User: My target is a DUF2378 family protein from Polyangium, and I have a 63-residue minibinder for it. What is the site like?

Target: MVTGVRVRVSCGHFVPGKGPRRAMDSKEMLDKRIALATSTDNMLGMVLDGALNHLGQAYGPAKVNAIRTQVMGDKTIRSFFWYPVSSLLKVARRLVDEPSLGLTCDEVMTGCGEHAFSSLLESPVGKMLARFGQGNPQALCANGPYAYTLAVSFGEREYTKTGERSADVVFTRDLFGPAFTVAVYRVAYKLVSNVDAIVTATVANDAGTDFIIHTRW

Starting binder: MIDKQMEERAETAAKNLRKMSKNTGKDPKDVVKDAMKDADLDDPYDREAYEFLDLMLKHLEEN

Reply: The site is largely hydrophobic. Target helices supply Pro124, Val125, Met128, Phe132 and Tyr146, while a loop and strand supply Phe80 and Trp82. All three binder helices touch the target. The structures and mutation effects discussed here are model predictions, with no experimental test behind them.

User: With the starting design as the baseline, what does K26M do?

Reply: It is predicted to be beneficial. Lys26, in a binder loop, has no steady target contact, whereas methionine rests against the target's Phe132. A flexible nonpolar chain plausibly suits that ring better than a charged one. The salt bridge to the target's Arg131 also passes from binder Asp38 to Asp34, and binder Asn16 loses a hydrogen bond to the target's Tyr146 backbone. K26M joins the baseline.

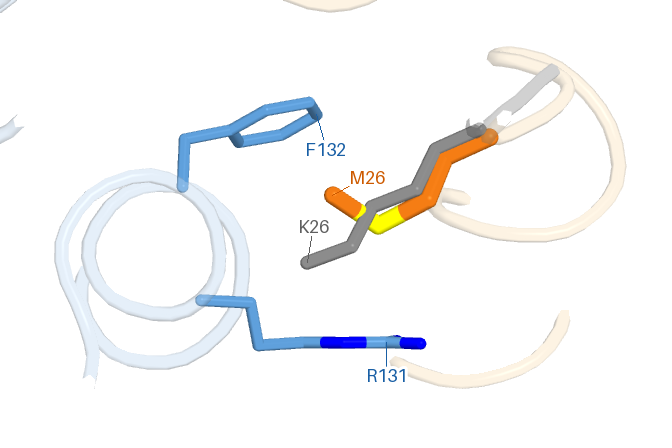
K26M is shown near target Arg131 and Phe132, with the old side chain gray, the new one orange and target residues blue. Dashes in these pictures mark polar contacts in a single prediction; only those that persist from model to model count as bonds in the text.

User: What about R9L, in helix 1?

Reply: This mutation is predicted to be neutral, so the baseline keeps Arg9. Arginine hydrogen-bonds to the target's Phe80 backbone and lies against Trp82. Leucine gives up that bond but touches target Leu44, Phe80, Phe81 and Trp82, so broader nonpolar contact may offset the loss.

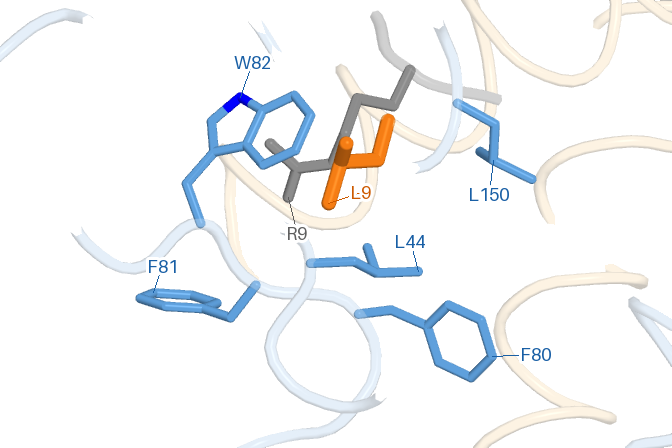
R9L is shown with target Leu44, Phe80, Phe81, Trp82 and Leu150.

User: How does A13Y fare?

Reply: It is predicted to be deleterious. Ala13 in helix 1 only grazes the target's Leu150. Tyrosine makes fuller contact there, but binder Met6 loses target Phe80 and binder Ser21 loses target Phe132. The large ring may disturb how the helix sits.

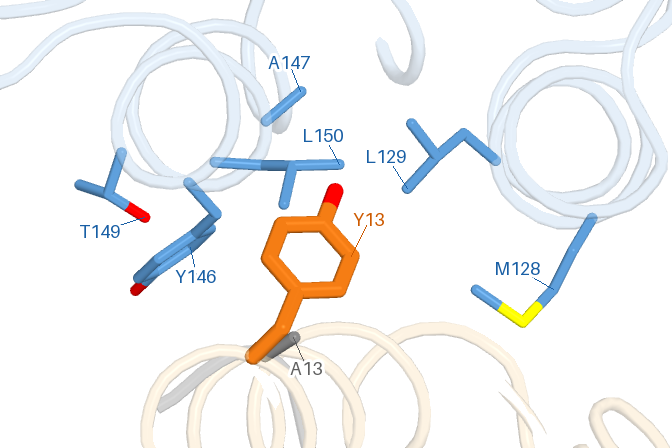
A13Y is shown among target residues including Leu129, Tyr146 and Leu150.

User: And S21A, further along that helix?

Reply: The prediction is neutral, and Ser21 stays. Serine and alanine both touch the target's Phe132, which suggests that the hydroxyl adds little.

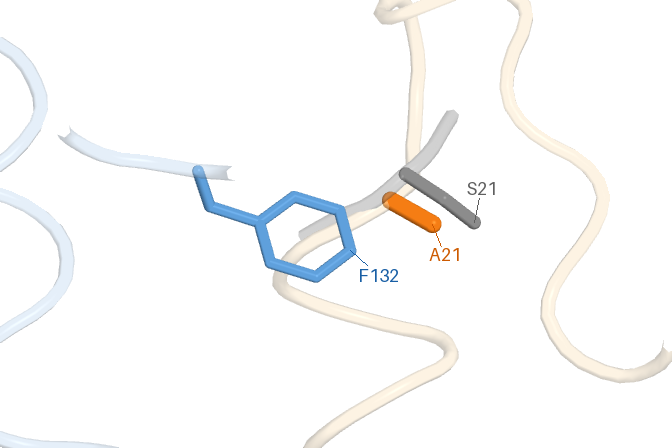
S21A is shown beside target Phe132.

User: What if K19N and A35M come together?

Reply: The pair is predicted to be strongly deleterious. In helix 1, Asn19 keeps lysine's contact with the target's Tyr146. In helix 2, Met35 keeps alanine's contact with target Met128 and adds Lys127, while binder Ala39 leaves target Pro124. Crowding at position 35 is plausible, but neither mutation is isolated.

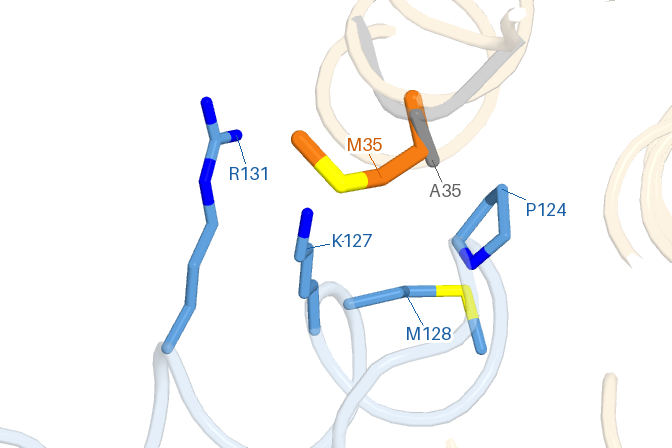
A35M is shown with target Pro124, Lys127, Met128 and Arg131.

User: How about A13Y with A35G?

Reply: This mutant is predicted to be deleterious, as A13Y is alone. Tyr13 reaches the target's Val125 and Leu150 and hydrogen-bonds to the Leu150 backbone. Gly35, however, loses target Met128 and only brushes Pro124, while binder Asn16, Ser21 and Phe52 each lose a packing contact. Glycine can also destabilize a helix, though its share in this result is unclear.

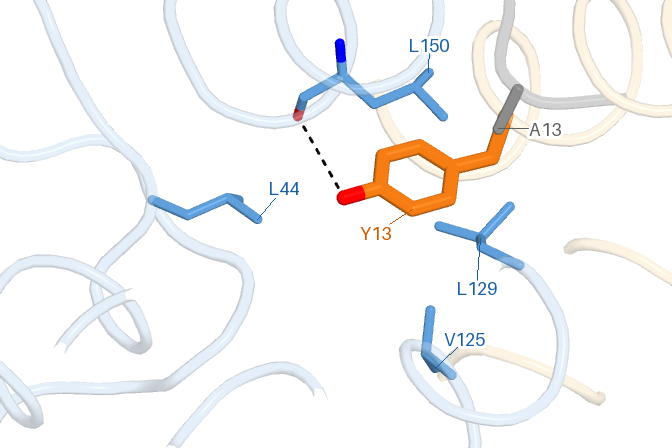
A13Y is shown with target Leu44, Val125, Leu129 and Leu150.

User: What happens with R9V and F52S?

Reply: Together they are predicted to be strongly deleterious. Val9 touches the target's Leu44 and Trp82 but cannot make arginine's bond to the Phe80 backbone. In binder helix 3, Phe52 spans target Phe80 and Leu150, whereas serine reaches only Phe80. Removing the ring may leave a hydrophobic gap, but either mutation could contribute.

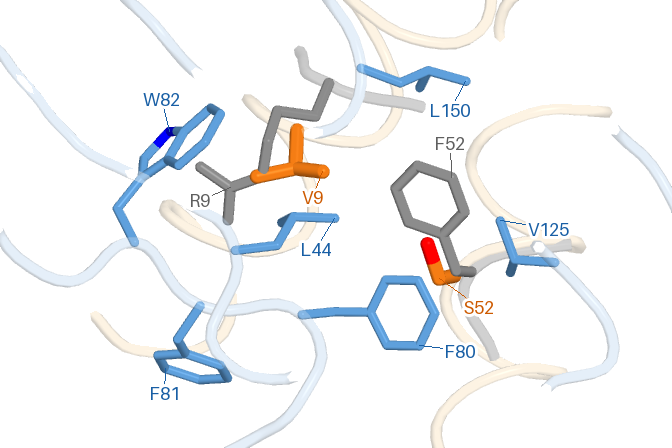
R9V and F52S are shown with target residues including Leu44, Phe80, Trp82 and Leu150.

User: And E48I with A49E, both in helix 3?

Reply: This combination is predicted to be beneficial. Glu48 forms a salt bridge with the target's Arg78, hydrogen-bonds to the Ser79 backbone and touches Phe80. Isoleucine trades the polar contacts for packing against both Phe80 and Phe81. Binder Glu49 keeps alanine's contacts with target Phe80 and Pro124, adds Val125, and hydrogen-bonds to Ser123 and the Val125 backbone.

The pair seems to match a nonpolar side chain to aromatic rings and a carboxylate to hydrogen-bond donors, although the credit cannot be divided. Both mutations join K26M in the baseline.

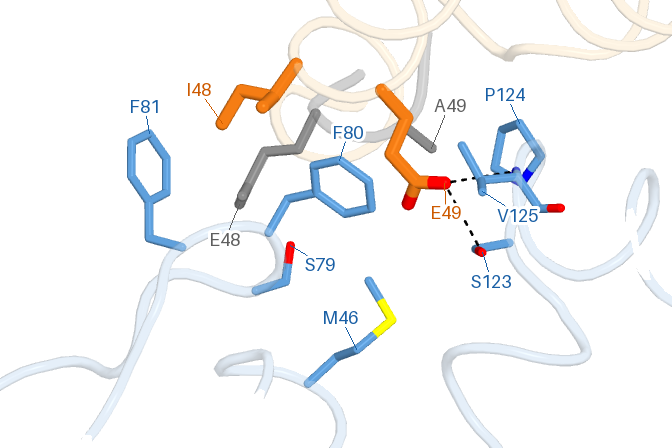
E48I and A49E are shown with target residues including Phe80, Phe81, Ser123 and Val125.

User: From there, what do A35G and I48E do?

Reply: They are predicted to be strongly deleterious. Glu48 regains the salt bridge with the target's Arg78 but loses isoleucine's packing against Phe80 and Phe81, and binder Met6 loses both rings too. Gly35 retains only a glancing contact with target Met128 and Pro124. The salt bridge apparently cannot make up for the combined losses.

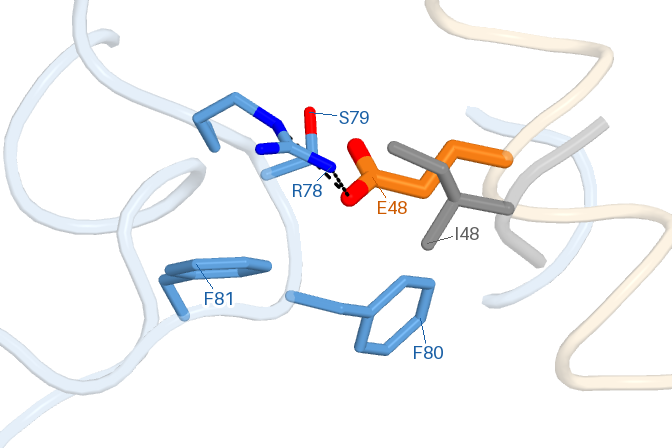
I48E is shown with target Arg78, Ser79, Phe80 and Phe81.

User: What does N16Q do?

Reply: It is predicted to be deleterious. Asn16 in helix 1 lies against the target's Tyr146 and hydrogen-bonds to Thr149. Glutamine touches both but loses the bond, perhaps because its extra methylene misplaces the amide. Contacts also shift at binder Met1, Gln5 and Met6.

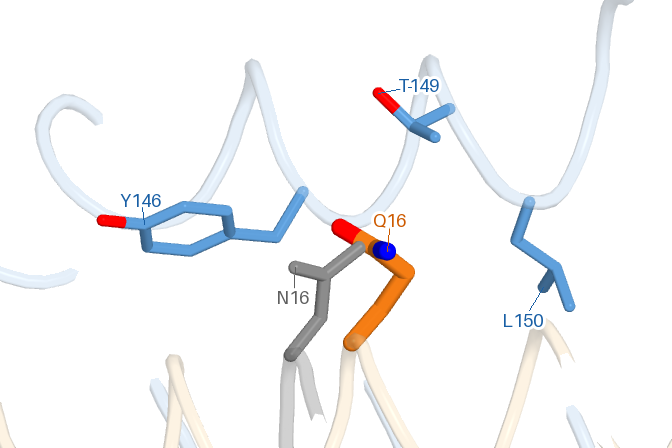
N16Q is shown with target Tyr146, Thr149 and Leu150.

User: And N16Q combined with S21A?

Reply: The double mutant is also predicted to be deleterious. Gln16 again lacks the bond to the target's Thr149, while binder residue 21 now scarcely reaches target Phe132 as either serine or alanine. Given the single mutants, N16Q is the likelier cause.

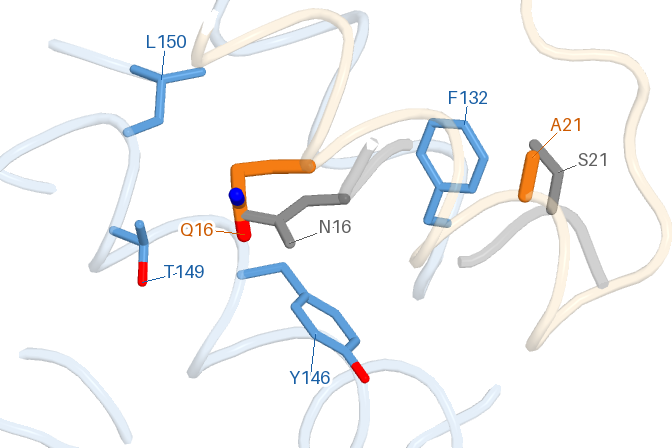
N16Q and S21A are shown with target Phe132, Tyr146, Thr149 and Leu150.

User: How does A13Y behave on the current baseline?

Reply: Here too it is predicted to be deleterious. Where alanine just skims the target's Leu150, tyrosine contacts Leu129, Thr149 and Leu150 and hydrogen-bonds to the Ala147 and Leu150 backbones. Yet binder Met1 loses target Arg78, and binder Gln5 loses target Trp82. Every Tyr13 mutant gains locally and loses elsewhere, suggesting that the ring is hard to accommodate.

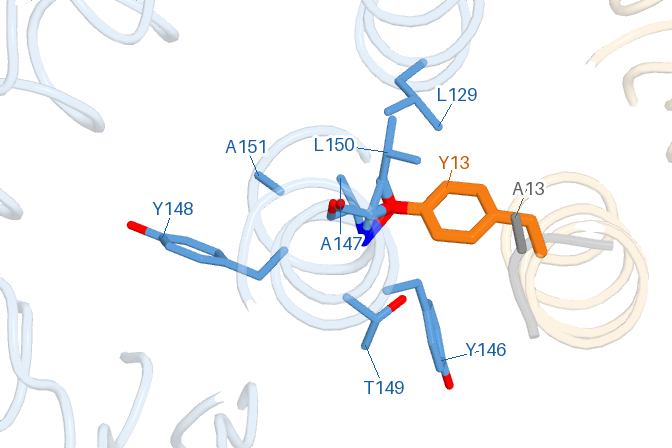
A13Y is shown with target residues including Leu129, Ala147, Thr149 and Leu150.

User: What about R9A with E49A?

Reply: The predicted effect is strongly deleterious. Ala9 loses the target's Phe80 and Trp82 and merely grazes Leu150. Ala49 still touches target Phe80 and Pro124 but has no hydrogen bonds to Ser123 or Val125. Two anchoring points appear to go at once, so their separate costs are unknown.

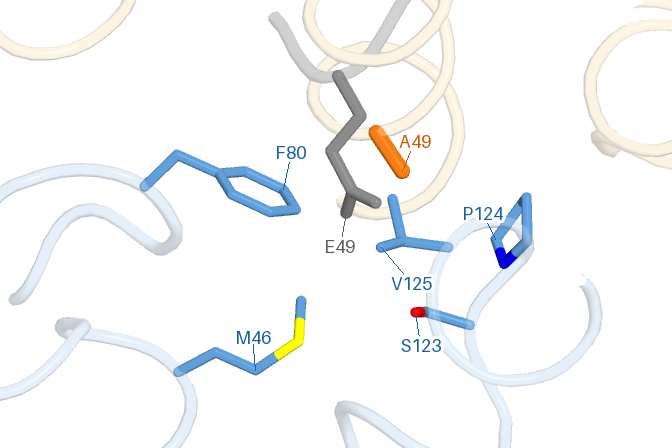
E49A is shown with target Met46, Phe80, Ser123, Pro124 and Val125.

User: How does D46L, in helix 3, turn out?

Reply: It is predicted to be deleterious. Aspartate and leucine both sit against the target's Pro124, so the local contacts do not explain the result. Farther away, binder Val31 and Tyr50 gain contacts while Met1, Gln5 and Met6 lose some.

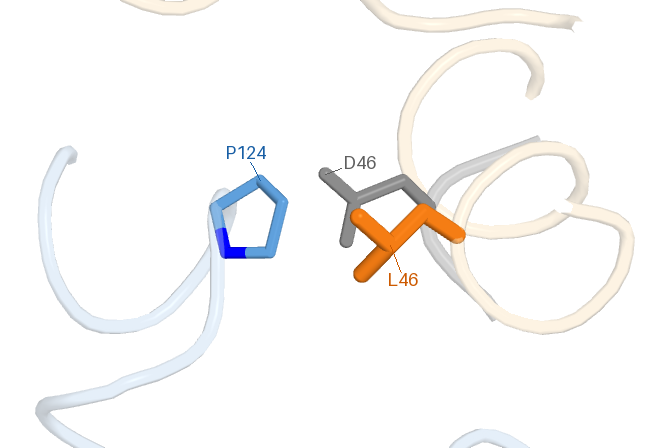
D46L is shown beside target Pro124.

User: And S21W?

Reply: That mutation is predicted to be deleterious. Tryptophan presses against the target's Phe132, which serine hardly reaches, and binder Met1 loses target Arg78. Since alanine is tolerated here, bulk may be the problem, though the contacts give no clear cause.

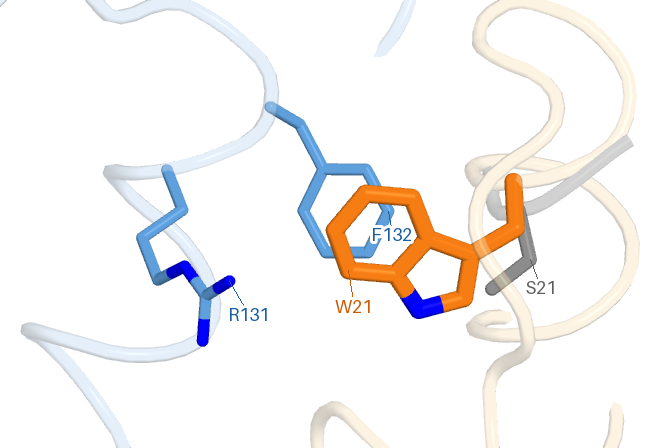
S21W is shown with target Arg131 and Phe132.

User: What if R9L is paired with D46L?

Reply: The pairing is predicted to be deleterious. Leu9 touches the target's Leu44 and Phe80 but loses arginine's backbone hydrogen bond and its contact with Trp82. Leu46 stays on target Pro124. D46L is unfavorable alone, so this mutant says little about R9L itself.

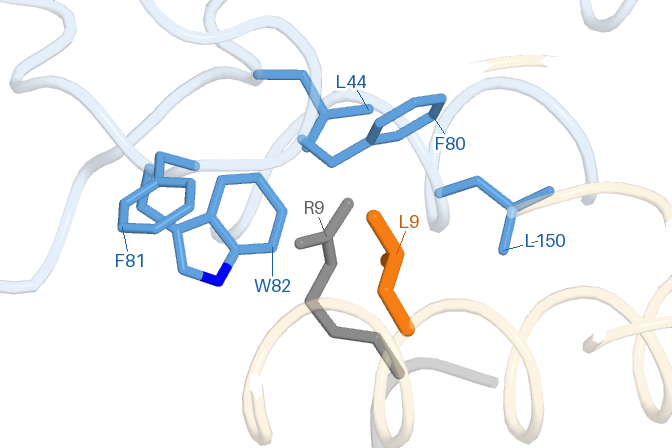
R9L is shown near target Leu44, Phe80, Phe81, Trp82 and Leu150.

User: What does M26I do?

Reply: It is predicted to be neutral, so Met26 stays. Methionine touches the target's Arg131 and Phe132; isoleucine keeps Phe132, and binder Val31 picks up Arg131. Either nonpolar side chain seems to serve in this loop. Binder Met1 and Gln5 lose contacts and Arg9 loses its hydrogen bond, a caution against blaming such losses alone in other mutants.

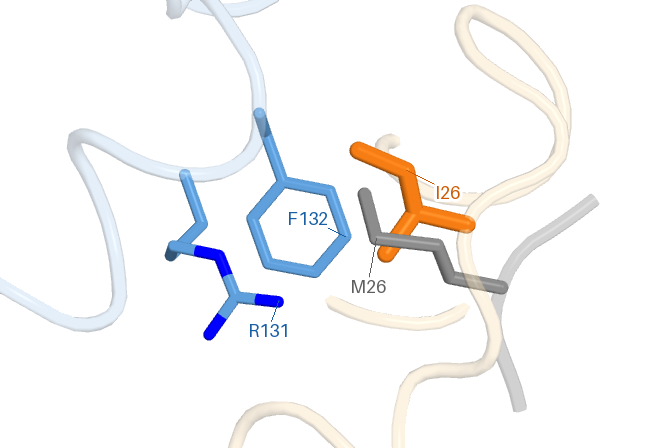
M26I is shown with target Arg131 and Phe132.

User: And R9L alone on this baseline?

Reply: Now it is predicted to be deleterious. Leucine again gives up the bond to the target's Phe80 backbone, but touches only Leu44 and Phe80, missing the Phe81 and Trp82 contacts it makes on the earlier baseline. Binder Met1, Met6 and Tyr45 also lose contacts with that target loop. With Ile48 and Glu49 in the binder, leucine seems less able to compensate for arginine.

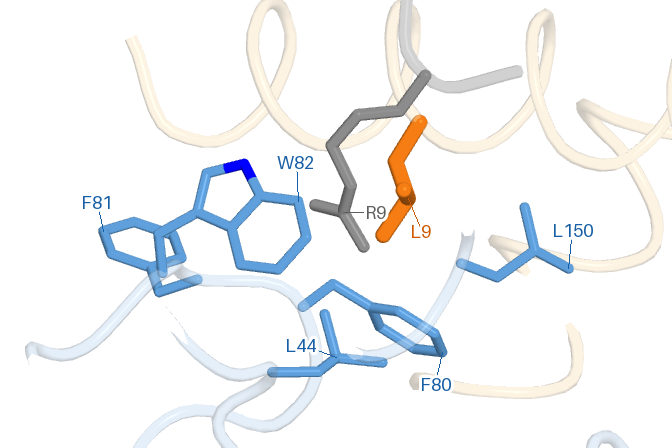
R9L is shown alongside target Leu44, Phe80, Phe81, Trp82 and Leu150.

User: Which design comes out best overall?

Reply: The mutant carrying K26M, E48I and A49E. Together these are predicted to be strongly beneficial relative to the start, and the interface is modelled with confidence.

Final binder: MIDKQMEERAETAAKNLRKMSKNTGMDPKDVVKDAMKDADLDDPYDRIEYEFLDLMLKHLEEN

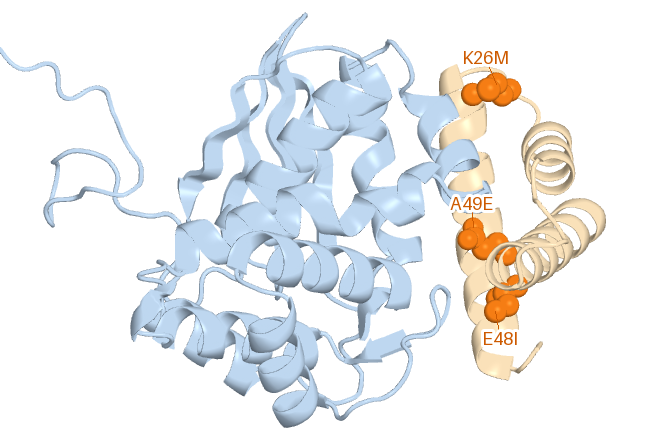
The final complex is shown with the target pale blue, the binder pale orange and the side chains changed by K26M, E48I and A49E as orange spheres.

User: So what does this target want from a binder?

Reply: The predictions favor nonpolar cover for its hydrophobic surface, with a few well-placed hydrogen bonds. At binder position 26, they favor methionine or isoleucine against target Phe132. In helix 3, they favor Ile48 on target Phe80 and Phe81, paired with Glu49 bonding to target Ser123 and the Val125 backbone. In helix 1, they favor Arg9 at target Phe80 and Trp82, and Asn16 at target Thr149. Binder Leu17, Met20, Val31, Leu53 and Met56 cover the patch around target Met128 and Phe132, though no mutant probes them.

The predictions disfavor tyrosine at binder position 13, glutamine at 16, tryptophan at 21 and leucine at 46. They also support keeping Lys19, Ala35 and Phe52, on the weaker evidence of double mutants. Where a small binder residue already faces the target, as at 13 and 21, they favor leaving it small, even when a large ring would add contacts.